# Substitutions at an antibody interface with a U2af splicing factor

The site studied on splicing factor U2af large subunit A, from Noccaea caerulescens, posed a mixed chemical problem. Largely nonpolar helices lay beside strands and loops bearing exposed backbone and charged side chains, so a binder had to cover the former while replacing the water that solvated the latter.

Target sequence: MHARRLHVSRLPPTASVLSLASFFNGAMLAVGGTTGAVVSVCIDFIKKYALVEMRTVEEAKAVMLLDGLSFEGYPVVVRRPRDFNHYAA

Starting antibody Fv: VH: QVQLVQSGAEVKKPGSSVKVSCKASGYNFLLSDIHWVRQAPGQGLEWMGWITIFMGDAQYNEKFKGRVTITADKSTSTAYMELSSLRSEDTAVYYCARLHNYSNYWGQGTTVTVSS VL: DIQMTQSPSSLSASVGDRVTITCKASQNINNYVAWYQQKPGKAPKSLISSASTLQSGVPSRFSGSGSGTDFTLTISSLQPEDFATYFCQQRYTDRATFGQGTKVEIK

Predicted complex (target, then binder):
Amino acid sequence: MHARRLHVSRLPPTASVLSLASFFNGAMLAVGGTTGAVVSVCIDFIKKYALVEMRTVEEAKAVMLLDGLSFEGYPVVVRRPRDFNHYAA
Amino acid sequence: QVQLVQSGAEVKKPGSSVKVSCKASGYNFLLSDIHWVRQAPGQGLEWMGWITIFMGDAQYNEKFKGRVTITADKSTSTAYMELSSLRSEDTAVYYCARLHNYSNYWGQGTTVTVSS
Amino acid sequence: DIQMTQSPSSLSASVGDRVTITCKASQNINNYVAWYQQKPGKAPKSLISSASTLQSGVPSRFSGSGSGTDFTLTISSLQPEDFATYFCQQRYTDRATFGQGTKVEIK
Repeated sequence: MHARRLHVSRLPPTASVLSLASFFNGAMLAVGGTTGAVVSVCIDFIKKYALVEMRTVEEAKAVMLLDGLSFEGYPVVVRRPRDFNHYAA
Repeated sequence: QVQLVQSGAEVKKPGSSVKVSCKASGYNFLLSDIHWVRQAPGQGLEWMGWITIFMGDAQYNEKFKGRVTITADKSTSTAYMELSSLRSEDTAVYYCARLHNYSNYWGQGTTVTVSS
Repeated sequence: DIQMTQSPSSLSASVGDRVTITCKASQNINNYVAWYQQKPGKAPKSLISSASTLQSGVPSRFSGSGSGTDFTLTISSLQPEDFATYFCQQRYTDRATFGQGTKVEIK
């Protein structure tokens, strides 16, 4: 079940677990959410992407709006994981 | 619907400053970037800088040597661009724009005339 | 900085002509290119994003193609309202670098 996970690409070389978590948590706070919305961040530095897991399905849907925003110099790409549609919540 | 409405035209003397406003409506202002772009008469588009609203981070074109300041007021959904130490070559139309992967919206432009 | 070089800088065409405008990036920018139309005294209007994605309300005679460094905007059958200046823009980084523009004029 990957309904709470996001695939984040176009990562800048400066990206870290902390900086990505701060960006996603900051976005949730900006739309009236609460702290702790990001459960985990896993970065593949070779393939230049991250998997970000949100606390709830609703929060994962909300952060899809981050697609195209500048993050540390790059307009990031935010997508659902490839197998998301097979496990639609 | 998405709208970016800019403040009115200004006539300025060399050495003064101008502050152009850009009021956003019809979308989530906090989860957006605002870019500032100017166009001198008969010239192309020149990027000045941008701000990520919820982060409050701004970046600038170094050509302006610290003369440009970009800010936002989250409570009024308004972005601002201030250009100081004005010169005649700063005469241009100044645009704000929401530039996103799938949707791009431009303000109507603000004419700034710097006359000696 | 990523430079965007447009060609031609101007062209003359007749209604019904097929018009092609190219834009070359100084480095690989994948498909992160936007195209804009601008008429005198008006703000730029977005036509294409991500090299080939047509914006809402833009006529289907407009199309974009390319990836990497070479990008093309095509107008399949020029209409009277299409006489304008066209700009490409890179969106690979947060610096919104524009091409110098291509003016399309009536022949």

All complexes described here were modelled, and the binding outcomes were predicted from them rather than measured. Numbering is sequential along each chain, with binder residues marked heavy or light.

## Round 1: light R91→E

Light R91, which made a backbone hydrogen bond to target R10, became glutamate. The charge reversal was predicted to weaken binding. The bond survived, but heavy N101 lost contact with target G68, suggesting an indirect cost.

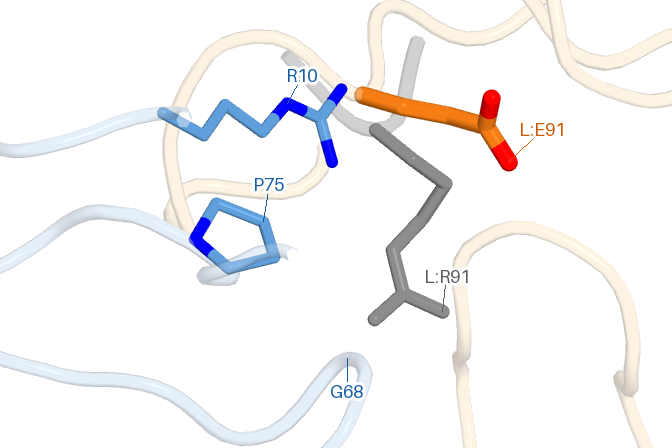
Light R91→E near target R10, G68 and P75, with the old side chain gray, the new one orange and target residues blue. In every panel, a dashed line is a polar contact in that particular model; only those that persist from model to model count as bonds in the text.

## Round 2: heavy N28→S/T52→D/F54→W

Heavy N28 and T52 grazed target V31 and S70, respectively, while heavy F54 lay against target F23, G26, A27, A30 and L69. The variant was predicted to bind far worse and could not be placed reliably. Tryptophan may have been too bulky, although its effect was not isolated.

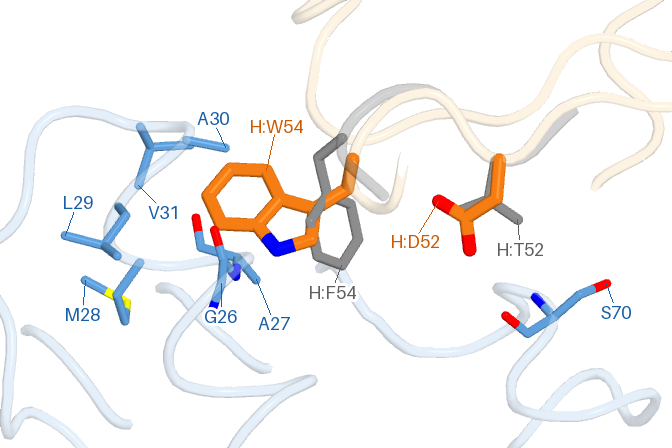
Heavy T52→D/F54→W, overlaid on the baseline pose, near target G26, A27, A30 and S70.

## Round 3: heavy N28→D/N101→D, light Y32→D

Aspartate replaced heavy N28 near target V31, heavy N101 against target G68, and light Y32 against target R10. Predicted binding weakened sharply. No dependable arrangement emerged, so the cost of burying added charge remained only a possible explanation.

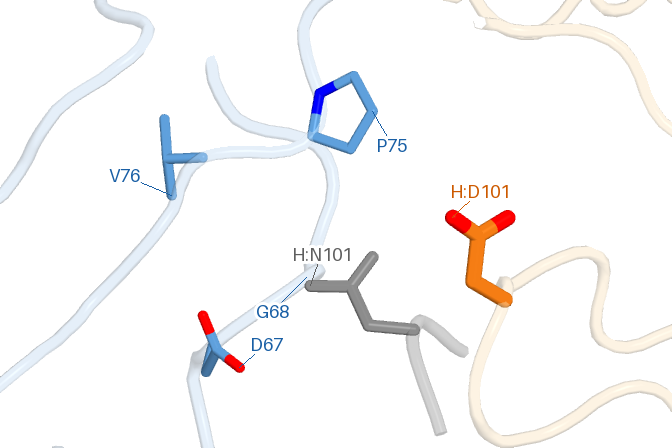
Heavy N101→D near target D67, G68, P75 and V76.

## Round 4: light R91→L

Leucine was next tried at light R91, the backbone partner of target R10. This design was predicted to bind worse. Leucine lost that bond and only brushed target P75. As with glutamate, heavy N101 left target G68, so the arginine may have supported the neighbouring heavy loop.

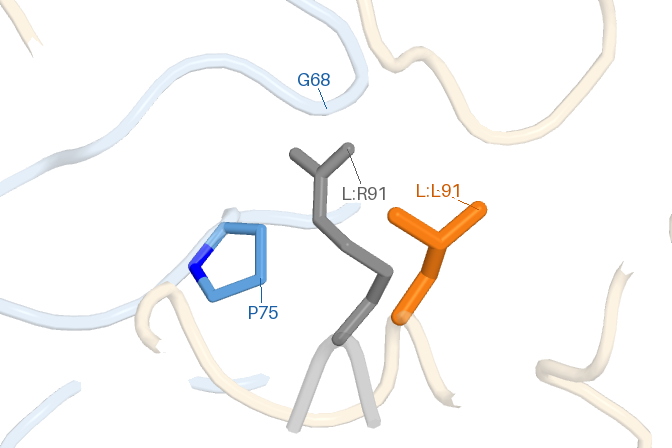
Light R91→L near target G68 and P75.

## Round 5: heavy L31→S, light Y32→L/Y92→F

Heavy L31 touched target A27, V31 and L65. Both light tyrosines rested against target R10, with light Y92 also bonding to it through the backbone. The substitutions were predicted to weaken binding greatly. Lost nonpolar coverage was a plausible cause, but the modelled complex was too uncertain to show it.

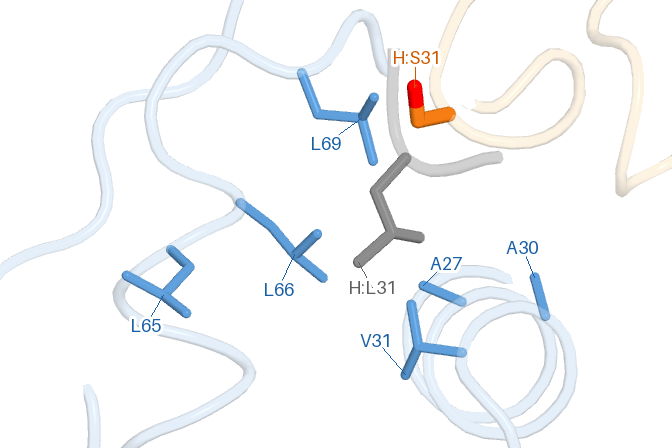
Heavy L31→S near target A27, V31 and L65.

## Round 6: heavy D33→E/N101→H/Y102→R

Heavy D33 touched target L69 and hydrogen-bonded to target S70, heavy N101 met target G68, and heavy Y102 bonded to target R79. The variant was predicted to bind better and became the baseline.

Heavy E33 kept the aspartate's bonds and added packing against target S70. Heavy H101 and R102 converged on target D67, through a hydrogen bond and a salt bridge, respectively. Engaging this carboxylate may have outweighed repulsion from nearby target R79 and the loss of light R91's backbone bond, though no single substitution could be credited.

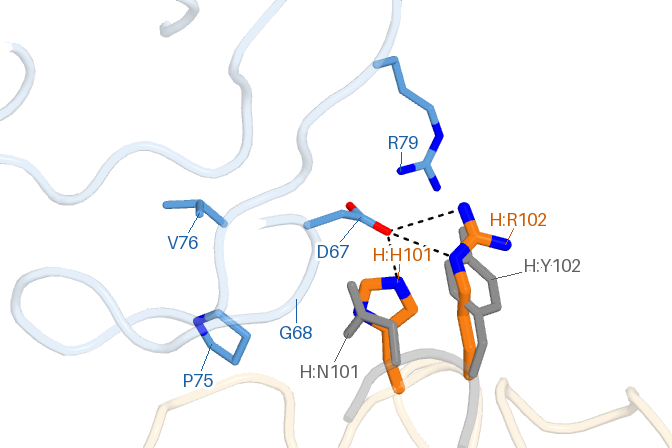
Heavy N101→H/Y102→R near target D67, G68 and R79.

## Round 7: heavy T52→K/F54→L, light Y92→A

Heavy T52 skimmed target S70, heavy F54 covered the helical patch around target F23, and light Y92 held target R10. Replacing them was predicted to weaken binding severely. The pose was unresolved, but removing two aromatic rings may have sacrificed too much packing.

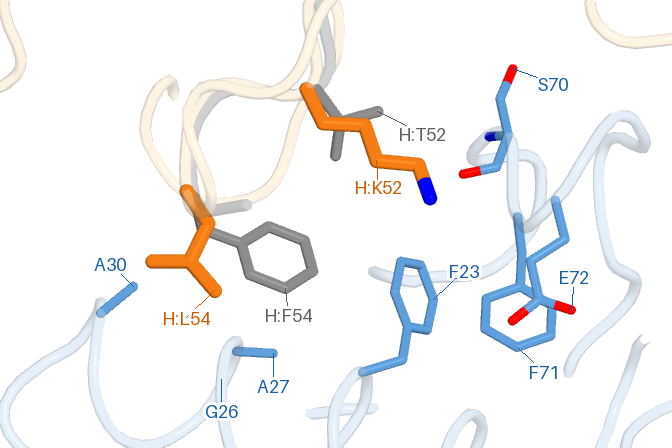
Heavy T52→K/F54→L, overlaid on the baseline pose, near target F23, A27 and S70.

## Round 8: heavy F54→A, light Y32→E/Y92→F

Heavy F54 contacted target F23, G26, A27, A30 and L66, while both light tyrosines met target R10. The design was predicted to bind much worse. Light E32 gained a salt bridge to target R10 and light F92 kept the backbone bond, but heavy A54 scarcely reached target A30 and V31. The new ion pair apparently could not offset an uncovered helical patch and a lost bond from heavy E33 to target S70.

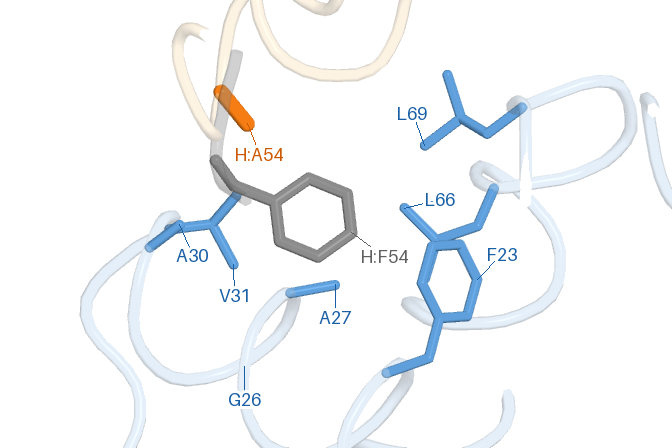
Heavy F54→A near target F23, G26, A27 and A30.

## Round 9: heavy L31→V/S32→Y, light Y92→R

Heavy L31 sat against target A27, V31 and L65, heavy S32 grazed target L69, and light Y92 engaged target R10. Far weaker binding was predicted, with no trustworthy placement. Crowding by the new tyrosine or repulsion between arginines might have contributed.

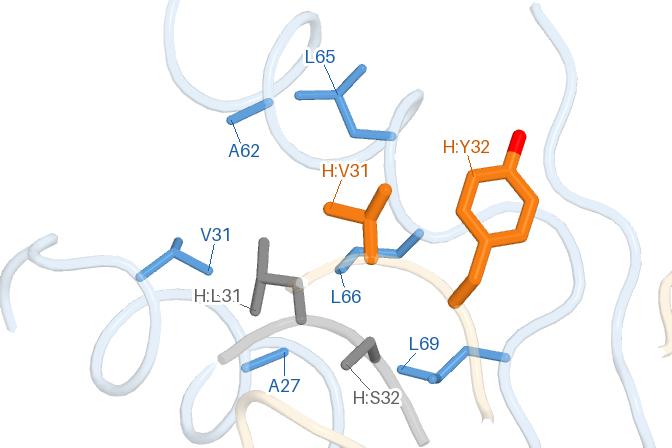
Heavy L31→V/S32→Y near target A27, V31, L65 and L69.

## Round 10: light D94→S

Serine replaced light D94, which touched target S70 and G73 and shared a backbone hydrogen bond with the latter. This substitution was predicted to strengthen binding greatly and was carried forward.

Light S94 retained that bond and added others to target S70 and the backbone of target G73 and Y74. Nearby, light Y32 bonded to target R10 and light T93 met target Y74. A small hydroxyl probably suited this surface because it can donate as well as accept hydrogen bonds, and costs less to bury than a carboxylate.

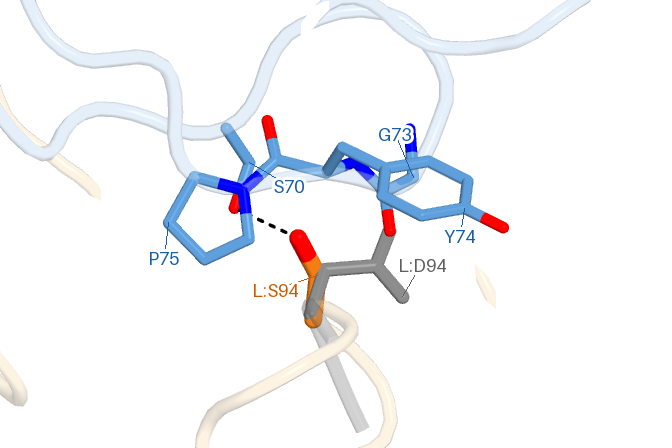
Light D94→S near target S70, G73 and Y74.

## Round 11: heavy M55→L

Heavy M55, resting on target F23, became leucine. The variant was predicted to bind better and replaced the baseline. Leucine kept the same partner, while heavy N28, W50 and T52 gained contacts with target L65, G73 and L69, respectively. Some others disappeared, including light Y32's hydrogen bond. The less flexible side chain may have seated the loop more favourably.

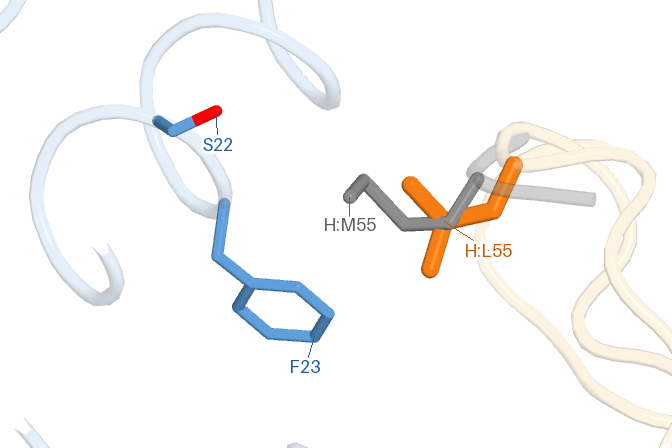
Heavy M55→L near target S22 and F23.

## Round 12: light Y32→W

Light Y32, lying against target R10, was enlarged to tryptophan. Predicted binding was essentially unchanged, and the baseline stood. The larger ring also reached target V77, a gain perhaps cancelled by heavy W50 leaving target G73.

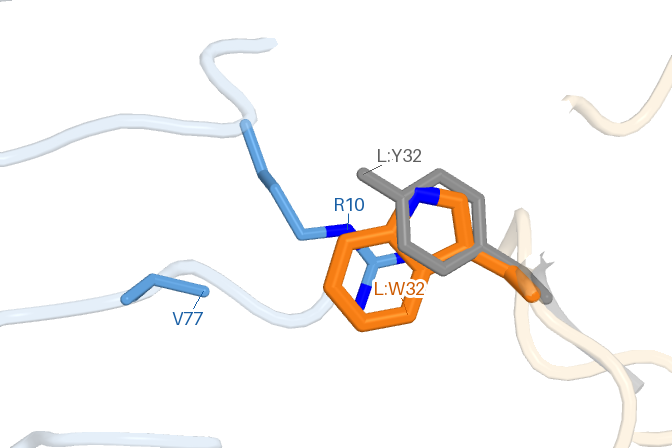
Light Y32→W near target R10 and V77.

## Round 13: heavy N28→V, light Y32→M/T93→I

The original residues touched target L65, R10 and Y74, respectively. The variant was predicted to bind about as well and was not retained. Heavy V28 and light I93 kept their partners, while light M32 largely withdrew from target R10, suggesting some tolerance at these positions.

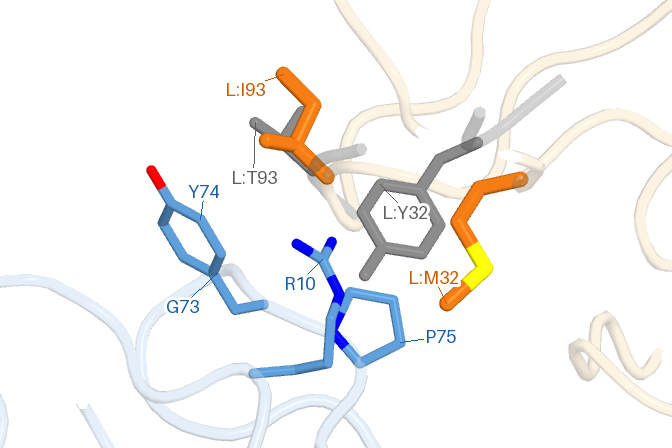
Light Y32→M/T93→I near target R10 and Y74.

## Round 14: light T93→N

Asparagine replaced light T93 beside target Y74. Binding was predicted to stay level, leaving the baseline in place. Like threonine and isoleucine, asparagine touched that ring, so the contact seemed insensitive to polarity.

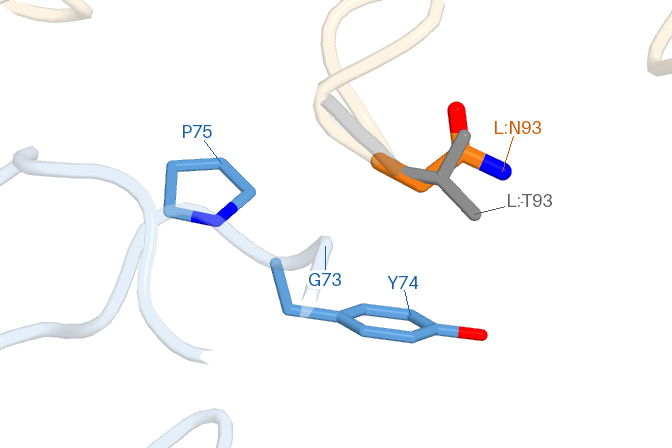
Light T93→N near target G73, Y74 and P75.

## Round 15: heavy L31→A/E33→S, light Y32→F

Heavy L31 contacted the target helices, heavy E33 bonded to target S70, and light Y32 leaned on target R10. The combination was predicted to bind far worse. Its geometry was uncertain, but shortening both heavy residues plausibly removed nonpolar and polar anchors together.

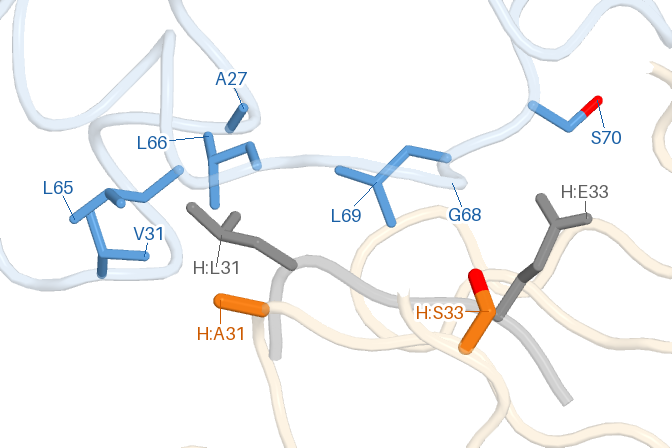
Heavy L31→A/E33→S near target V31, L65, L69 and S70.

## Round 16: heavy F54→M/H101→L/R102→Y

Heavy F54 spanned the helical patch and target L69, while heavy H101 and R102 held target D67. These substitutions were predicted to weaken binding markedly. Heavy M54 kept the helix contacts but lost target L69, and heavy L101 lay against target G68 and P75. Heavy Y102 hydrogen-bonded to target D67 and R79. Losing the salt bridge, the histidine bond and the phenyl ring could all have mattered.

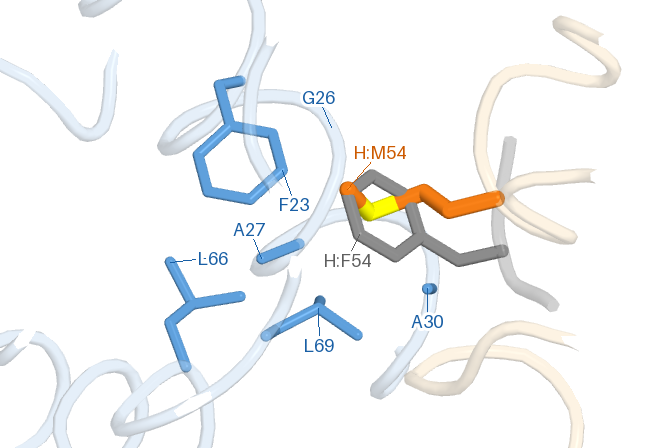
Heavy F54→M near target F23, A27, A30 and L69.

## Round 17: heavy N28→T/L30→V/L31→A

Heavy N28 touched target L65, heavy L30 skimmed target A30, and heavy L31 bridged target A27, V31 and L65. The design was predicted to bind worse. Heavy V30 gained packing against target A30 and V31, which apparently did not compensate for the faint contacts left to heavy T28 and A31.

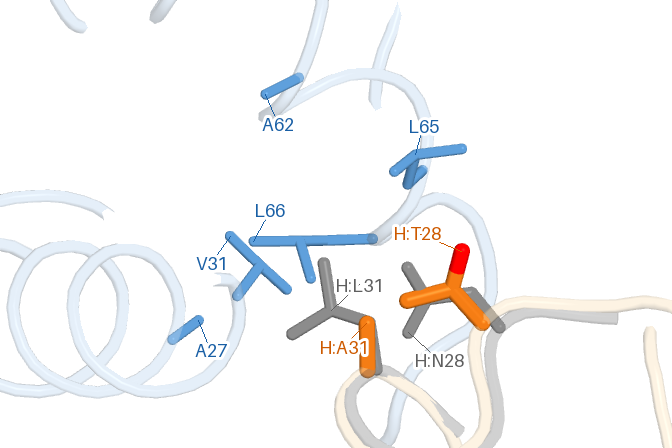
Heavy N28→T/L31→A near target A27, V31 and L65.

## Round 18: heavy N28→L/L31→S, light S94→T

Heavy N28 and L31 both met target L65, while light S94 bonded to target S70 and G73. Predicted binding fell steeply. Light T94 preserved those bonds, but heavy L28 found no stable partner and heavy S31 made only glancing contact, pointing to the heavy substitutions as the likelier cause.

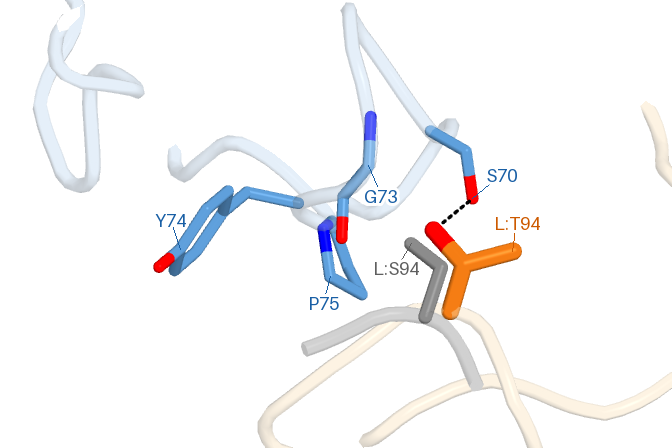
Light S94→T near target S70, G73 and Y74.

## The final design and the preferences of the site

The best design carried heavy D33→E/M55→L/N101→H/Y102→R and light D94→S. It was predicted to bind far better than the starting antibody, with a confidently modelled interface.

Final sequence: VH: QVQLVQSGAEVKKPGSSVKVSCKASGYNFLLSEIHWVRQAPGQGLEWMGWITIFLGDAQYNEKFKGRVTITADKSTSTAYMELSSLRSEDTAVYYCARLHHRSNYWGQGTTVTVSS VL: DIQMTQSPSSLSASVGDRVTITCKASQNINNYVAWYQQKPGKAPKSLISSASTLQSGVPSRFSGSGSGTDFTLTISSLQPEDFATYFCQQRYTSRATFGQGTKVEIK

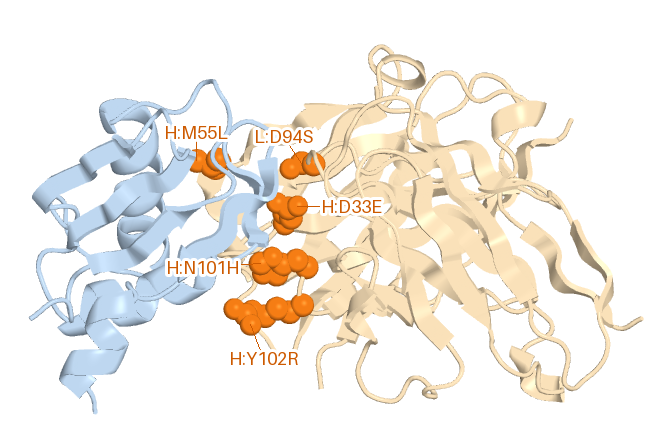
The final complex, with the target pale blue, the binder pale orange and side chains that differ from the start as orange spheres.

The predictions favoured substantial nonpolar side chains over the target helices: heavy L31 against target A27, V31 and L65, heavy F54 across the patch from target F23 to L69, and heavy L55 on target F23. On the polar side, they favoured a small, neutral hydroxyl at light 94 beside target S70 and G73. They also favoured, as a set, heavy E33 bonding to target S70 with heavy H101 and R102 engaging target D67.

Light 32 and 93 tolerated some variation, whereas light R91 was better retained than changed to glutamate or leucine. The predictions argued against a carboxylate at light 94, and against shrinking heavy L31 or replacing heavy F54, although those two heavy positions were only ever changed alongside others.